# Reading a charged strand: designing a minibinder against a bacterial thioesterase superfamily protein

The target is a thioesterase superfamily protein from Bacteria, and the site on it poses a mixed chemical problem. One part is a strand, Met64 to Tyr71, whose backbone can pair with a strand from a binder, but which carries two acids, Glu68 and Asp70. Beside it, a helix offers Asn32, Asp33 and Leu36: a polar group, another acid and a greasy patch within a few residues. A binder has to pair with the strand, live with the negative charge and still bury something hydrophobic.

The binder is a 76-residue minibinder. Its strand 2 lines up with the target strand, while its helix 1 sits near the target helix. Both the structures and the verdicts of better or worse are computed, not measured in a binding experiment.

Target sequence: MGAQGFLKGAALHRVELDVRVADLNYGNHLGNDSVLAYFHQGRVALLEGLGWSELDVGGAGLIMRSSEVDYRAQALLFDKLQLDIGVAMSARARCRFEYRLARPRDRVLIATGITSMAFFDYGRQRAARPPAQFVNRIDQLNRV

Starting binder sequence: MRILRPTQRHRFPAADGSWGWVLITAVRKRDSEPAEADVEFKPPGSSRVRRARLPAEDLLDRAASLLQDSGNVPPL

The predicted pose of the binder on its target:
Amino acid sequence: MGAQGFLKGAALHRVELDVRVADLNYGNHLGNDSVLAYFHQGRVALLEGLGWSELDVGGAGLIMRSSEVDYRAQALLFDKLQLDIGVAMSARARCRFEYRLARPRDRVLIATGITSMAFFDYGRQRAARPPAQFVNRIDQLNRV
Amino acid sequence: MRILRPTQRHRFPAADGSWGWVLITAVRKRDSEPAEADVEFKPPGSSRVRRARLPAEDLLDRAASLLQDSGNVPPL
Repeated sequence: MGAQGFLKGAALHRVELDVRVADLNYGNHLGNDSVLAYFHQGRVALLEGLGWSELDVGGAGLIMRSSEVDYRAQALLFDKLQLDIGVAMSARARCRFEYRLARPRDRVLIATGITSMAFFDYGRQRAARPPAQFVNRIDQLNRV
Repeated sequence: MRILRPTQRHRFPAADGSWGWVLITAVRKRDSEPAEADVEFKPPGSSRVRRARLPAEDLLDRAASLLQDSGNVPPL
């Protein structure tokens, strides 16, 4: 997409979504809480496609440290949406997921977001180092 | 530090291109009462951080409404 999108080059995963009745708020728009659920689904799907989960990305899990979500436009029942997800290593031994939710029919950007994740040993309940397999794979996927 | 609470900011645009934001600081549940969230927020075009308490149900939609009502900025 354009240089203003925070996913440059290619997204690592894409999810096709239909806005369903259960996703609506009382104002008959896609609810803002449903946007977060879409992002979460996309994050899990990206990891699963690489053979991992949020609990285990090669010897450690992921835990969220921060997020920022921009709610840019409304979507309506039966809209067909496209969610692009990427992930990259970031500063301080963290990784960063980026999300871009759009409606292809009219090229409207519905929402964008970022989550910063730290590596975490859920069994021992303590911080962990980034697993080398994860770092190497993510860096490889992000080469242009 | 072991596990830091995540910082979760939600941003909503105003018609003039500025952004307001809401930060969820706590979610509270009391026995038979509906859950509530404490929020900090900064309406579009404002320099001040304000606080409010919102029902936790449909929280982010309520947060959007809070910013619209507080910012004196027309809806999108």

## Phe12 to Leu, with Leu59 to Lys

Problem: Phe12, on the binder's strand 2, lies against the target's Asn32 and Tyr71. Leu59, on helix 1, only grazes Asp33. What happens when Phe12 becomes Leu and Leu59 becomes Lys?

Solution: The modelled interface deteriorates sharply, so the starting design stays the best design so far. Leu12 still reaches Asn32 and Tyr71, and Lys59 even gains a salt bridge and a backbone H-bond to Asp33. Losing the aromatic ring may outweigh those gains, but this mutant cannot separate the two changes.

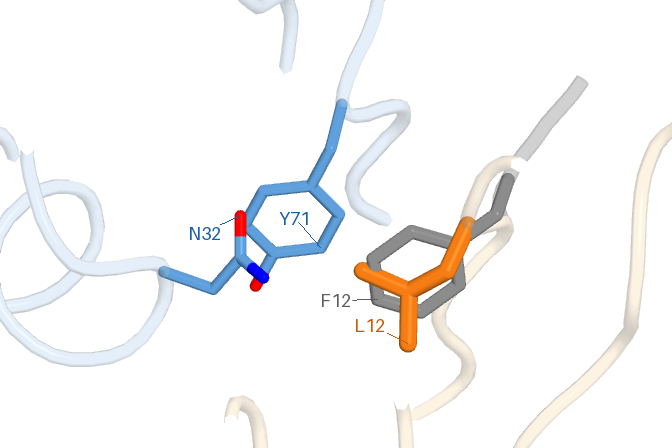
Phe12 to Leu in the binder, old side chain gray and new one orange, with target residues Asn32 and Tyr71 in blue. Here and below, any dashes link polar atoms that lie close in one sampled model; some don't hold up in repeat predictions, and the text doesn't count them.

## Thr7 to Arg

Problem: Thr7 sits on strand 2, where its backbone pairs with the target's Arg65 and Ser67. Does a long, charged side chain suit this position?

Solution: The mutant is predicted to bind better and becomes the best design so far. The backbone pairing is unchanged, and no new side-chain contact is recorded to explain the gain. Arg is longer than Thr, so it may simply cover more of the neighboring surface.

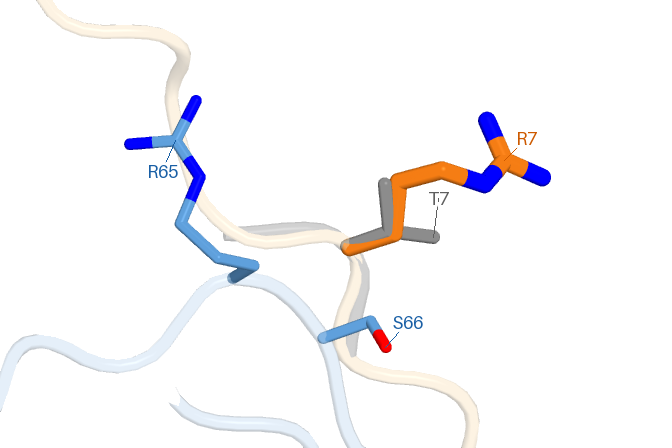
Thr7 to Arg in the binder, with target residues Arg65 and Ser66.

## Arg9 to Lys

Problem: Arg9 pairs through its backbone with the target's Ser67 and Val69, while its side chain lies along Glu68 and forms a salt bridge with it. Can Lys do the same job?

Solution: The prediction hardly moves, and Arg9 stays. Lys9 keeps the pairing and the contact with Glu68 but not the salt bridge, which Arg11 picks up instead. The likely reason for the tie is that both side chains bring a positive charge to an acidic stretch.

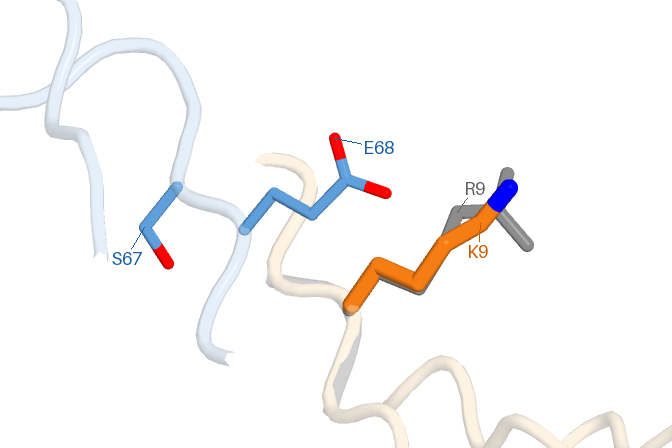
Arg9 to Lys in the binder, with target residues Ser67 and Glu68.

## Arg9 to Glu, with Arg11 to Phe

Problem: Arg9 forms a salt bridge with the target's Glu68, and Arg11 forms one with Asp70. Both also pair with the target strand through their backbones. What if Arg9 becomes Glu and Arg11 becomes Phe?

Solution: The modelled interface deteriorates badly, and both arginines are kept. The mutant is not placed reliably enough for its contacts to be read. Removing two positive charges beside two acids, and adding a negative one, probably hurts, though the share of each change is unknown.

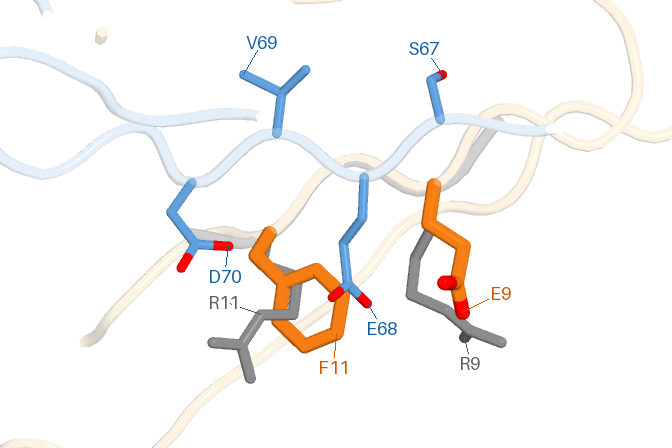
Arg11 to Phe and Arg9 to Glu, the mutant laid onto the earlier design's pose, with target residues Ser67, Glu68, Val69 and Asp70.

## Leu59 to Tyr

Problem: Leu59, on helix 1, makes a backbone H-bond to the target's Asp33. Is there room here for a large aromatic side chain?

Solution: This mutant is predicted to bind worse, so Leu59 remains. Tyr59 holds no lasting contact with the target. Nearby, Leu60 loses its backbone H-bond to Asp33 and Asp61 loses its contact with Asn25, while Pro13 and Pro75 gain contacts with Arg72 and Gln74. The larger side chain may disturb how the helix sits.

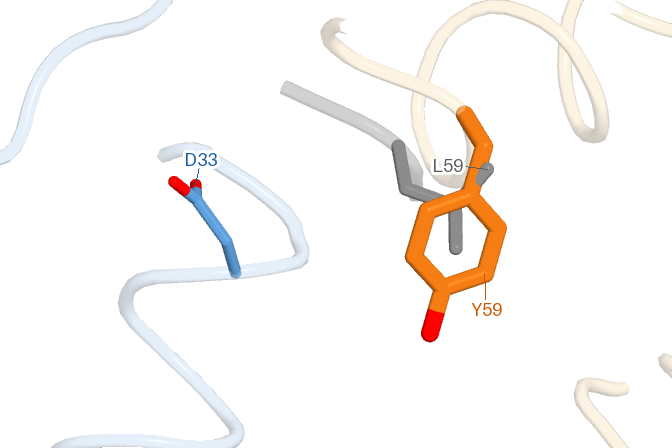
Leu59 to Tyr in the binder, with target residue Asp33.

## Leu60 to Ile

Problem: Leu60, next along helix 1, nestles against the target's Asn32, Asp33 and Leu36, and its backbone H-bonds to Asp33. Does it matter how the same greasy bulk is arranged?

Solution: It does, in the model: the interface improves, and Ile60 is carried forward. Ile60 keeps all of those contacts and adds Tyr71, although Leu4 and Pro6 lose theirs with Met64 and Arg65. Ile branches closer to the backbone than Leu, a shape that may fit this pocket better.

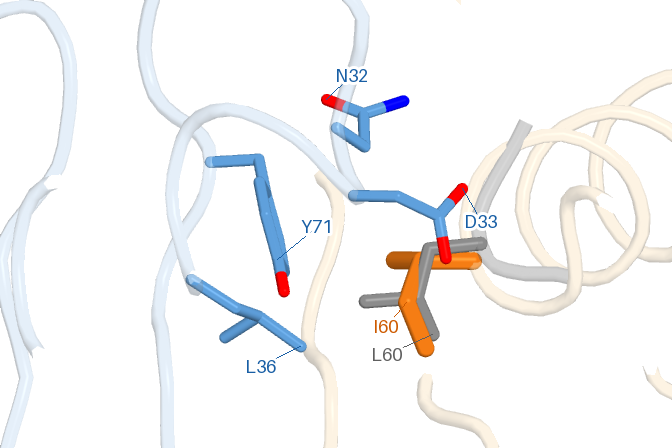
Leu60 to Ile in the binder, with target residues Asn32, Asp33, Leu36 and Tyr71.

## Arg9 to Lys, with Ile60 in place

Problem: Arg9 still bridges to the target's Glu68 and pairs with Ser67 and Val69. Does Lys behave differently now that position 60 has changed?

Solution: There is again no real difference, and Arg9 is retained. Lys9 preserves the strand pairing and the contact with Glu68, without a salt bridge. Pro6 regains Met64 and Arg65. Like charge for like charge remains the simplest explanation.

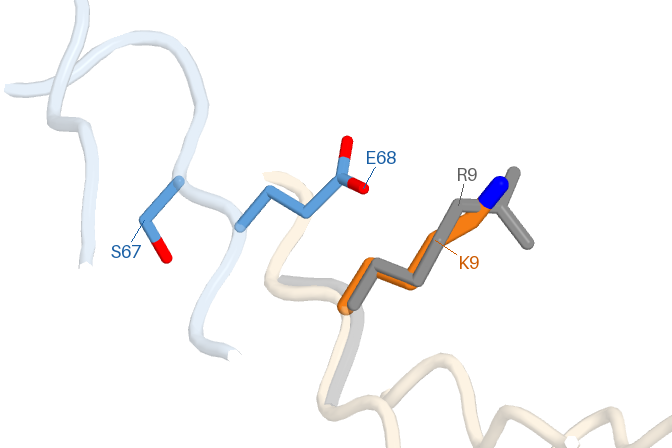
Arg9 to Lys in the design carrying Ile60, with target residues Ser67 and Glu68.

## Ile60 to His, with Pro75 to Met

Problem: Ile60 lies against the target's Asn32, Asp33, Leu36 and Tyr71. Pro75, in a loop near the end of the chain, makes a backbone H-bond to Gln74. Could His at 60 and Met at 75 use the polar groups better?

Solution: The mutant is predicted to bind far worse, and neither change is adopted. His60 does form an H-bond to Asp33, but it loses Tyr71. Phe12 also loses Asn32, and Met75 only grazes Gln74. A polar ring may be a poor trade for a greasy side chain here, though Met75 could share the blame.

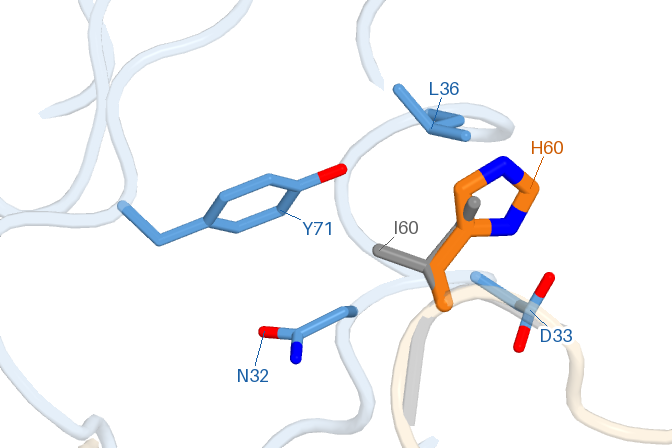
Ile60 to His in the binder, with target residues Asn32, Asp33, Leu36 and Tyr71.

## Asp58 to Arg, with Ile60 to Val

Problem: Asp58, in a loop, puts a negative charge close to the target's Asp33. Ile60 touches Asn32, Asp33, Leu36 and Tyr71. What follows from turning Asp58 into Arg and trimming Ile60 to Val?

Solution: The modelled interface improves, and both changes join the best design so far. Arg58 now lies against Tyr26, while Val60 holds every contact Ile60 had. Relief from the clash of like charges is a plausible cause, but the two changes arrive together.

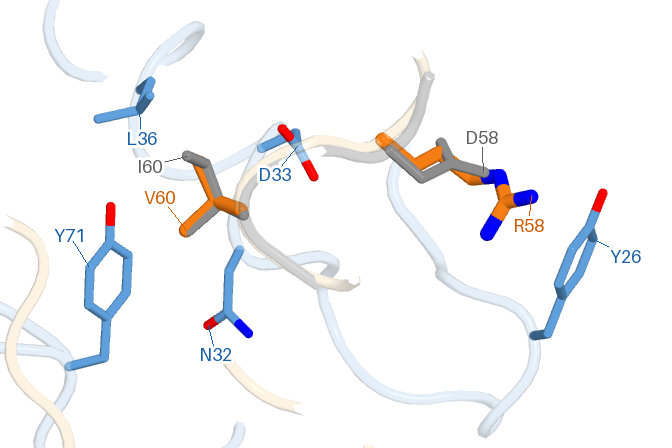
Ile60 to Val and Asp58 to Arg in the binder, with target residues Tyr26, Asn32, Asp33, Leu36 and Tyr71.

## Arg9 to Lys, with Arg58 and Val60 in place

Problem: Arg9 keeps its salt bridge to the target's Glu68 and its pairing with Ser67 and Val69. Does the new surrounding make the choice between Arg and Lys matter?

Solution: Lys9 comes out level with Arg9, which stays. The pairing and the contact with Glu68 persist, and the salt bridge does not. A positive charge of either kind seems to be enough.

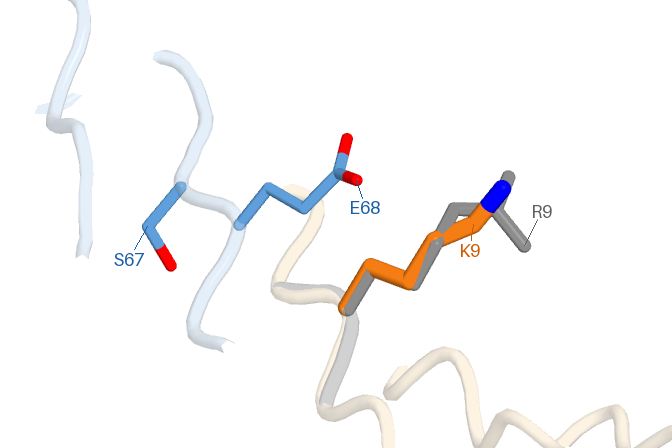
Arg9 to Lys in the design carrying Arg58 and Val60, with target residues Ser67 and Glu68.

## Trp19 to Tyr, with Arg58 to Met

Problem: Trp19, on strand 3, covers the target's Asp70, and Arg58 lies against Tyr26. Can Tyr at 19 and Met at 58 replace them?

Solution: The prediction turns worse, so Trp19 and Arg58 are kept. Tyr19 loses Asp70 and makes only a glancing approach to Arg72, while Met58 touches both Asn25 and Tyr26. The smaller ring at 19 or the missing charge at 58 could be responsible; this mutant does not say which.

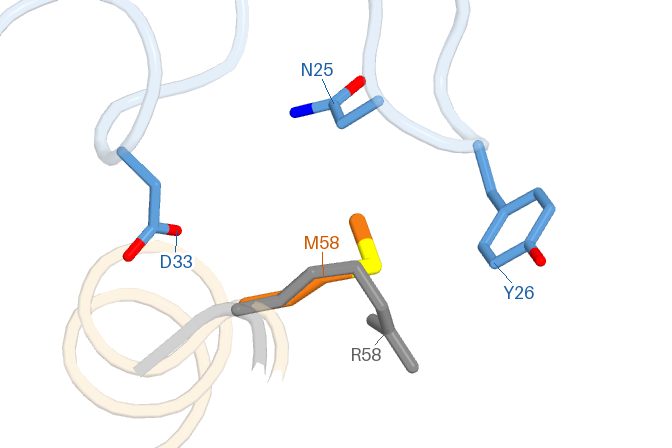
Arg58 to Met in the binder, with target residues Asn25, Tyr26 and Asp33.

## Phe12 to Leu, on its own

Problem: Phe12 rests against the target's Asn32 and Tyr71. What does Leu do here with no other change beside it?

Solution: The modelled interface deteriorates by a large margin, and Phe12 stays. Leu12 keeps Tyr71 but loses Asn32, and contacts made by Arg9, Arg11 and Val60 thin out as well. With the change isolated, the loss of a broad aromatic side chain is the likely cause.

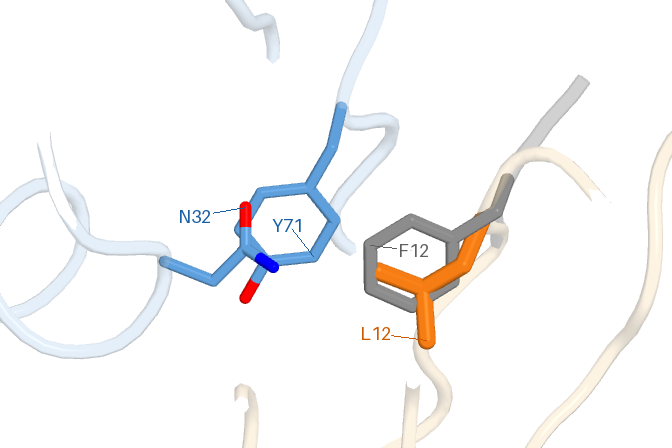
Phe12 to Leu as a single change, with target residues Asn32 and Tyr71.

## Leu76 to Phe

Problem: Leu76, the binder's last residue, skims several target residues, among them Asn25, His29 and Gln74. Would a larger aromatic group anchor the chain end?

Solution: The outcome is essentially unchanged, and Leu76 stays. Phe76 settles against Tyr71, Arg72 and Ala73 and makes a backbone H-bond to Asn25. The contacts do not explain why these additions bring no predicted benefit.

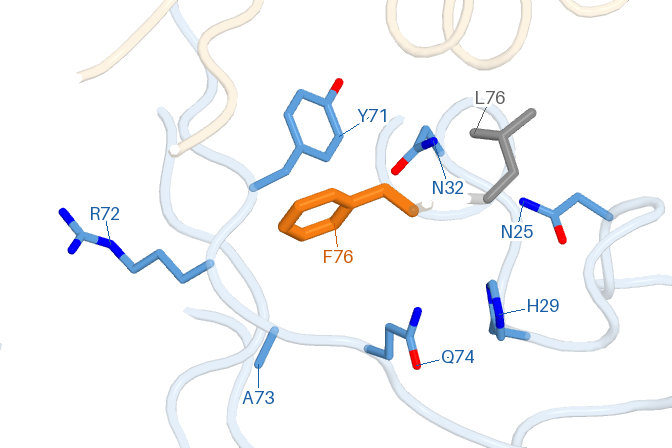
Leu76 to Phe in the binder, with target residues Asn25, His29, Asn32, Tyr71, Arg72, Ala73 and Gln74.

## Phe12 to Val

Problem: Phe12 still spans the target's Asn32 and Tyr71. Can a compact, branched side chain serve instead?

Solution: The mutant is predicted to bind much worse, and Phe12 is retained. Val12 reaches Tyr71 but not Asn32, and Arg11 loses its contact with Glu68. Val is smaller than Phe and has no ring, which probably leaves this spot underfilled.

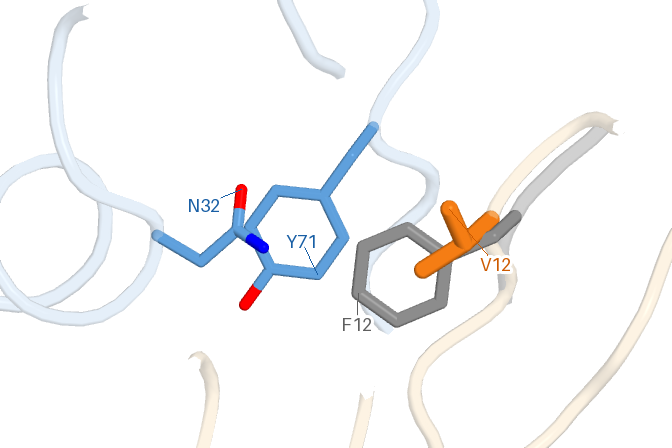
Phe12 to Val in the binder, with target residues Asn32 and Tyr71.

## Asn72 to Arg

Problem: Asn72, in a loop, has no lasting contact with the target. Does adding a positive charge here help against an acidic site?

Solution: The prediction stays where it was, and so does Asn72. Arg72 of the binder finds no steady partner either, although Arg11 loses its contact with Glu68. The position is probably too remote for its charge to count.

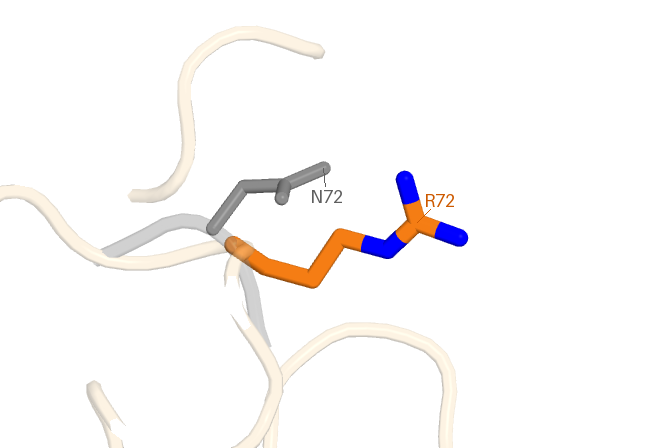
Asn72 to Arg in the binder, where no target residue is close enough to be drawn.

## Arg58 to Asn, with Val60 to Leu

Problem: Arg58 lies against the target's Tyr26, and Val60 touches Asn32, Asp33, Leu36 and Tyr71. How does the design fare with Asn at 58 and Leu at 60?

Solution: It is predicted to bind worse, so Arg58 and Val60 stay. Asn58 leaves Tyr26 and only brushes Asp33; Leu60 loses Tyr71. Asp61 also gives up a backbone H-bond to Asp33. The shorter, uncharged Asn may contribute, but the two changes cannot be told apart.

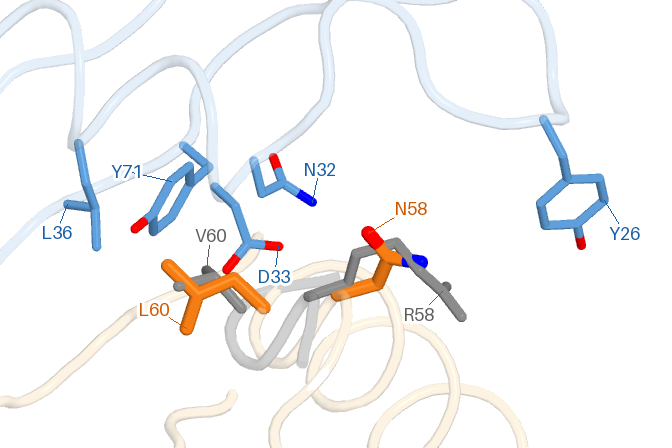
Val60 to Leu and Arg58 to Asn in the binder, with target residues Tyr26, Asn32, Asp33, Leu36 and Tyr71.

## Pro6 to Val, with Pro75 to Leu

Problem: Pro6, just before strand 2, has no steady contact with the target. Pro75 makes a backbone H-bond to Gln74. What if Pro6 becomes Val and Pro75 becomes Leu?

Solution: The modelled interface improves, and the pair is carried forward. Yet neither new residue holds a steady contact, and Arg9 loses its salt bridge to Glu68. The contacts do not account for the gain, nor do they show which change matters.

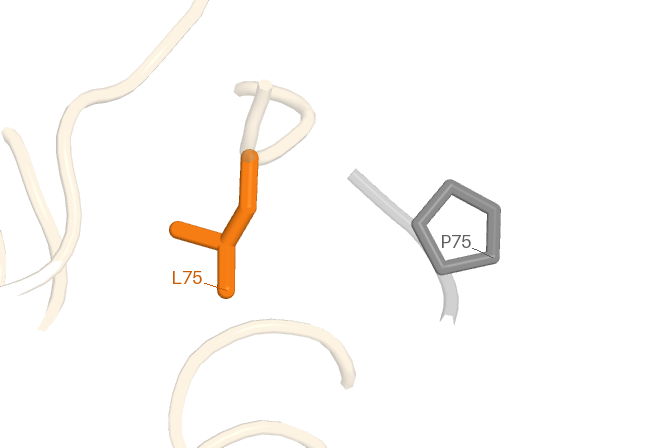
Pro75 to Leu, the old binder laid onto the new pose, where no target residue is close enough to be drawn.

## Arg7 to Glu

Problem: Arg7 touches the target's Ser66 and pairs through its backbone with Ser67. Does the sign of its charge matter?

Solution: Apparently not: the mutant is on a par with the best design so far, and Arg7 stays. Glu7 makes the same contacts. Its closest neighbor, Ser66, is uncharged, which may be why either sign is tolerated.

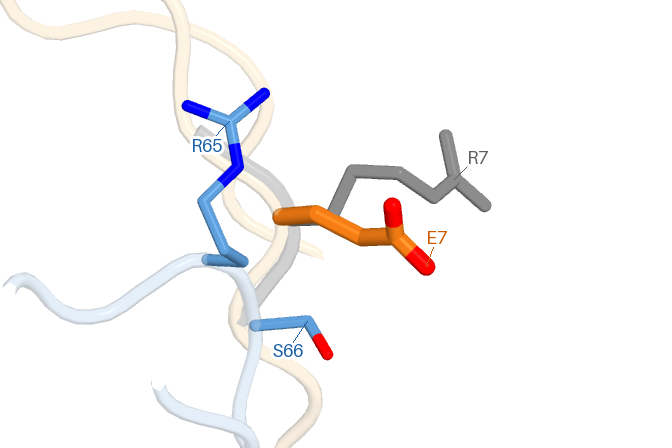
Arg7 to Glu in the binder, with target residues Arg65 and Ser66.

## Arg9 to Glu, on its own

Problem: Arg9 pairs with the target's Ser67 and Val69 and lies along Glu68. What does reversing its charge do when Arg11 is left alone?

Solution: The mutant is predicted to bind worse, and Arg9 stays. Glu9 keeps the pairing but sets one acid beside another. Leu76 gains contacts with Tyr71, Ala73 and Gln74, while Asp61 loses Asn25. Repulsion from Glu68 is the likely cost.

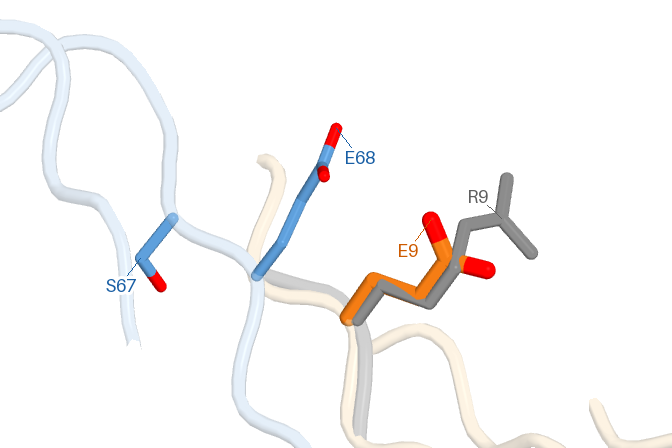
Arg9 to Glu as a single change, with target residues Ser67 and Glu68.

## The overall best design

The best design overall is the one with Val6, Arg7, Arg58, Val60 and Leu75. It is predicted to bind far better than the starting design.

Final binder sequence: MRILRVRQRHRFPAADGSWGWVLITAVRKRDSEPAEADVEFKPPGSSRVRRARLPAERLVDRAASLLQDSGNVPLL

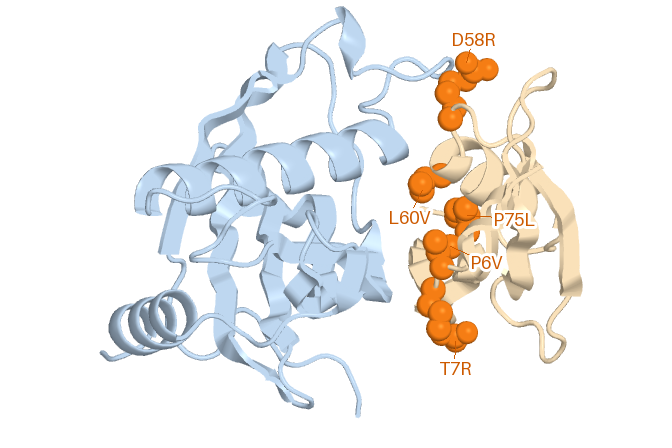
The whole final complex, target pale blue and binder pale orange, with the side chains that differ from the start as orange spheres.

## What this target wants from a binder

The predictions favor a binder strand that pairs with Ser67, Val69 and Tyr71 of the target and carries positive charge toward Glu68 and Asp70. At position 9, Lys matches Arg every time, whereas Glu is worse even alone. Arg11 bridges to both acids in the final model, but its replacement is tried only alongside Glu9, so its own weight is unproven.

Position 12 gives the clearest lesson: keep the aromatic Phe against Asn32 and Tyr71. Leu and Val, each tested alone, are both much worse.

On the helix, position 60 calls for a compact, greasy side chain. Ile alone beats Leu; Val is at home in the best design, though it arrives together with Arg58. His does badly, but in company with Met75. Next door, Leu59 is better left alone than swapped for Tyr.

At position 58, an acid near the target's Asp33 looks worth avoiding and Arg looks suitable, although every change there comes with another. Trp19 likewise seems worth keeping, on evidence shared with Met58.

Position 7 favors Arg over Thr but accepts Glu equally well, so length may matter more than charge. Positions 72 and 76 tolerate the changes tried. The gain from Val6 and Leu75 remains unexplained, and is a reminder that contacts do not tell the whole story.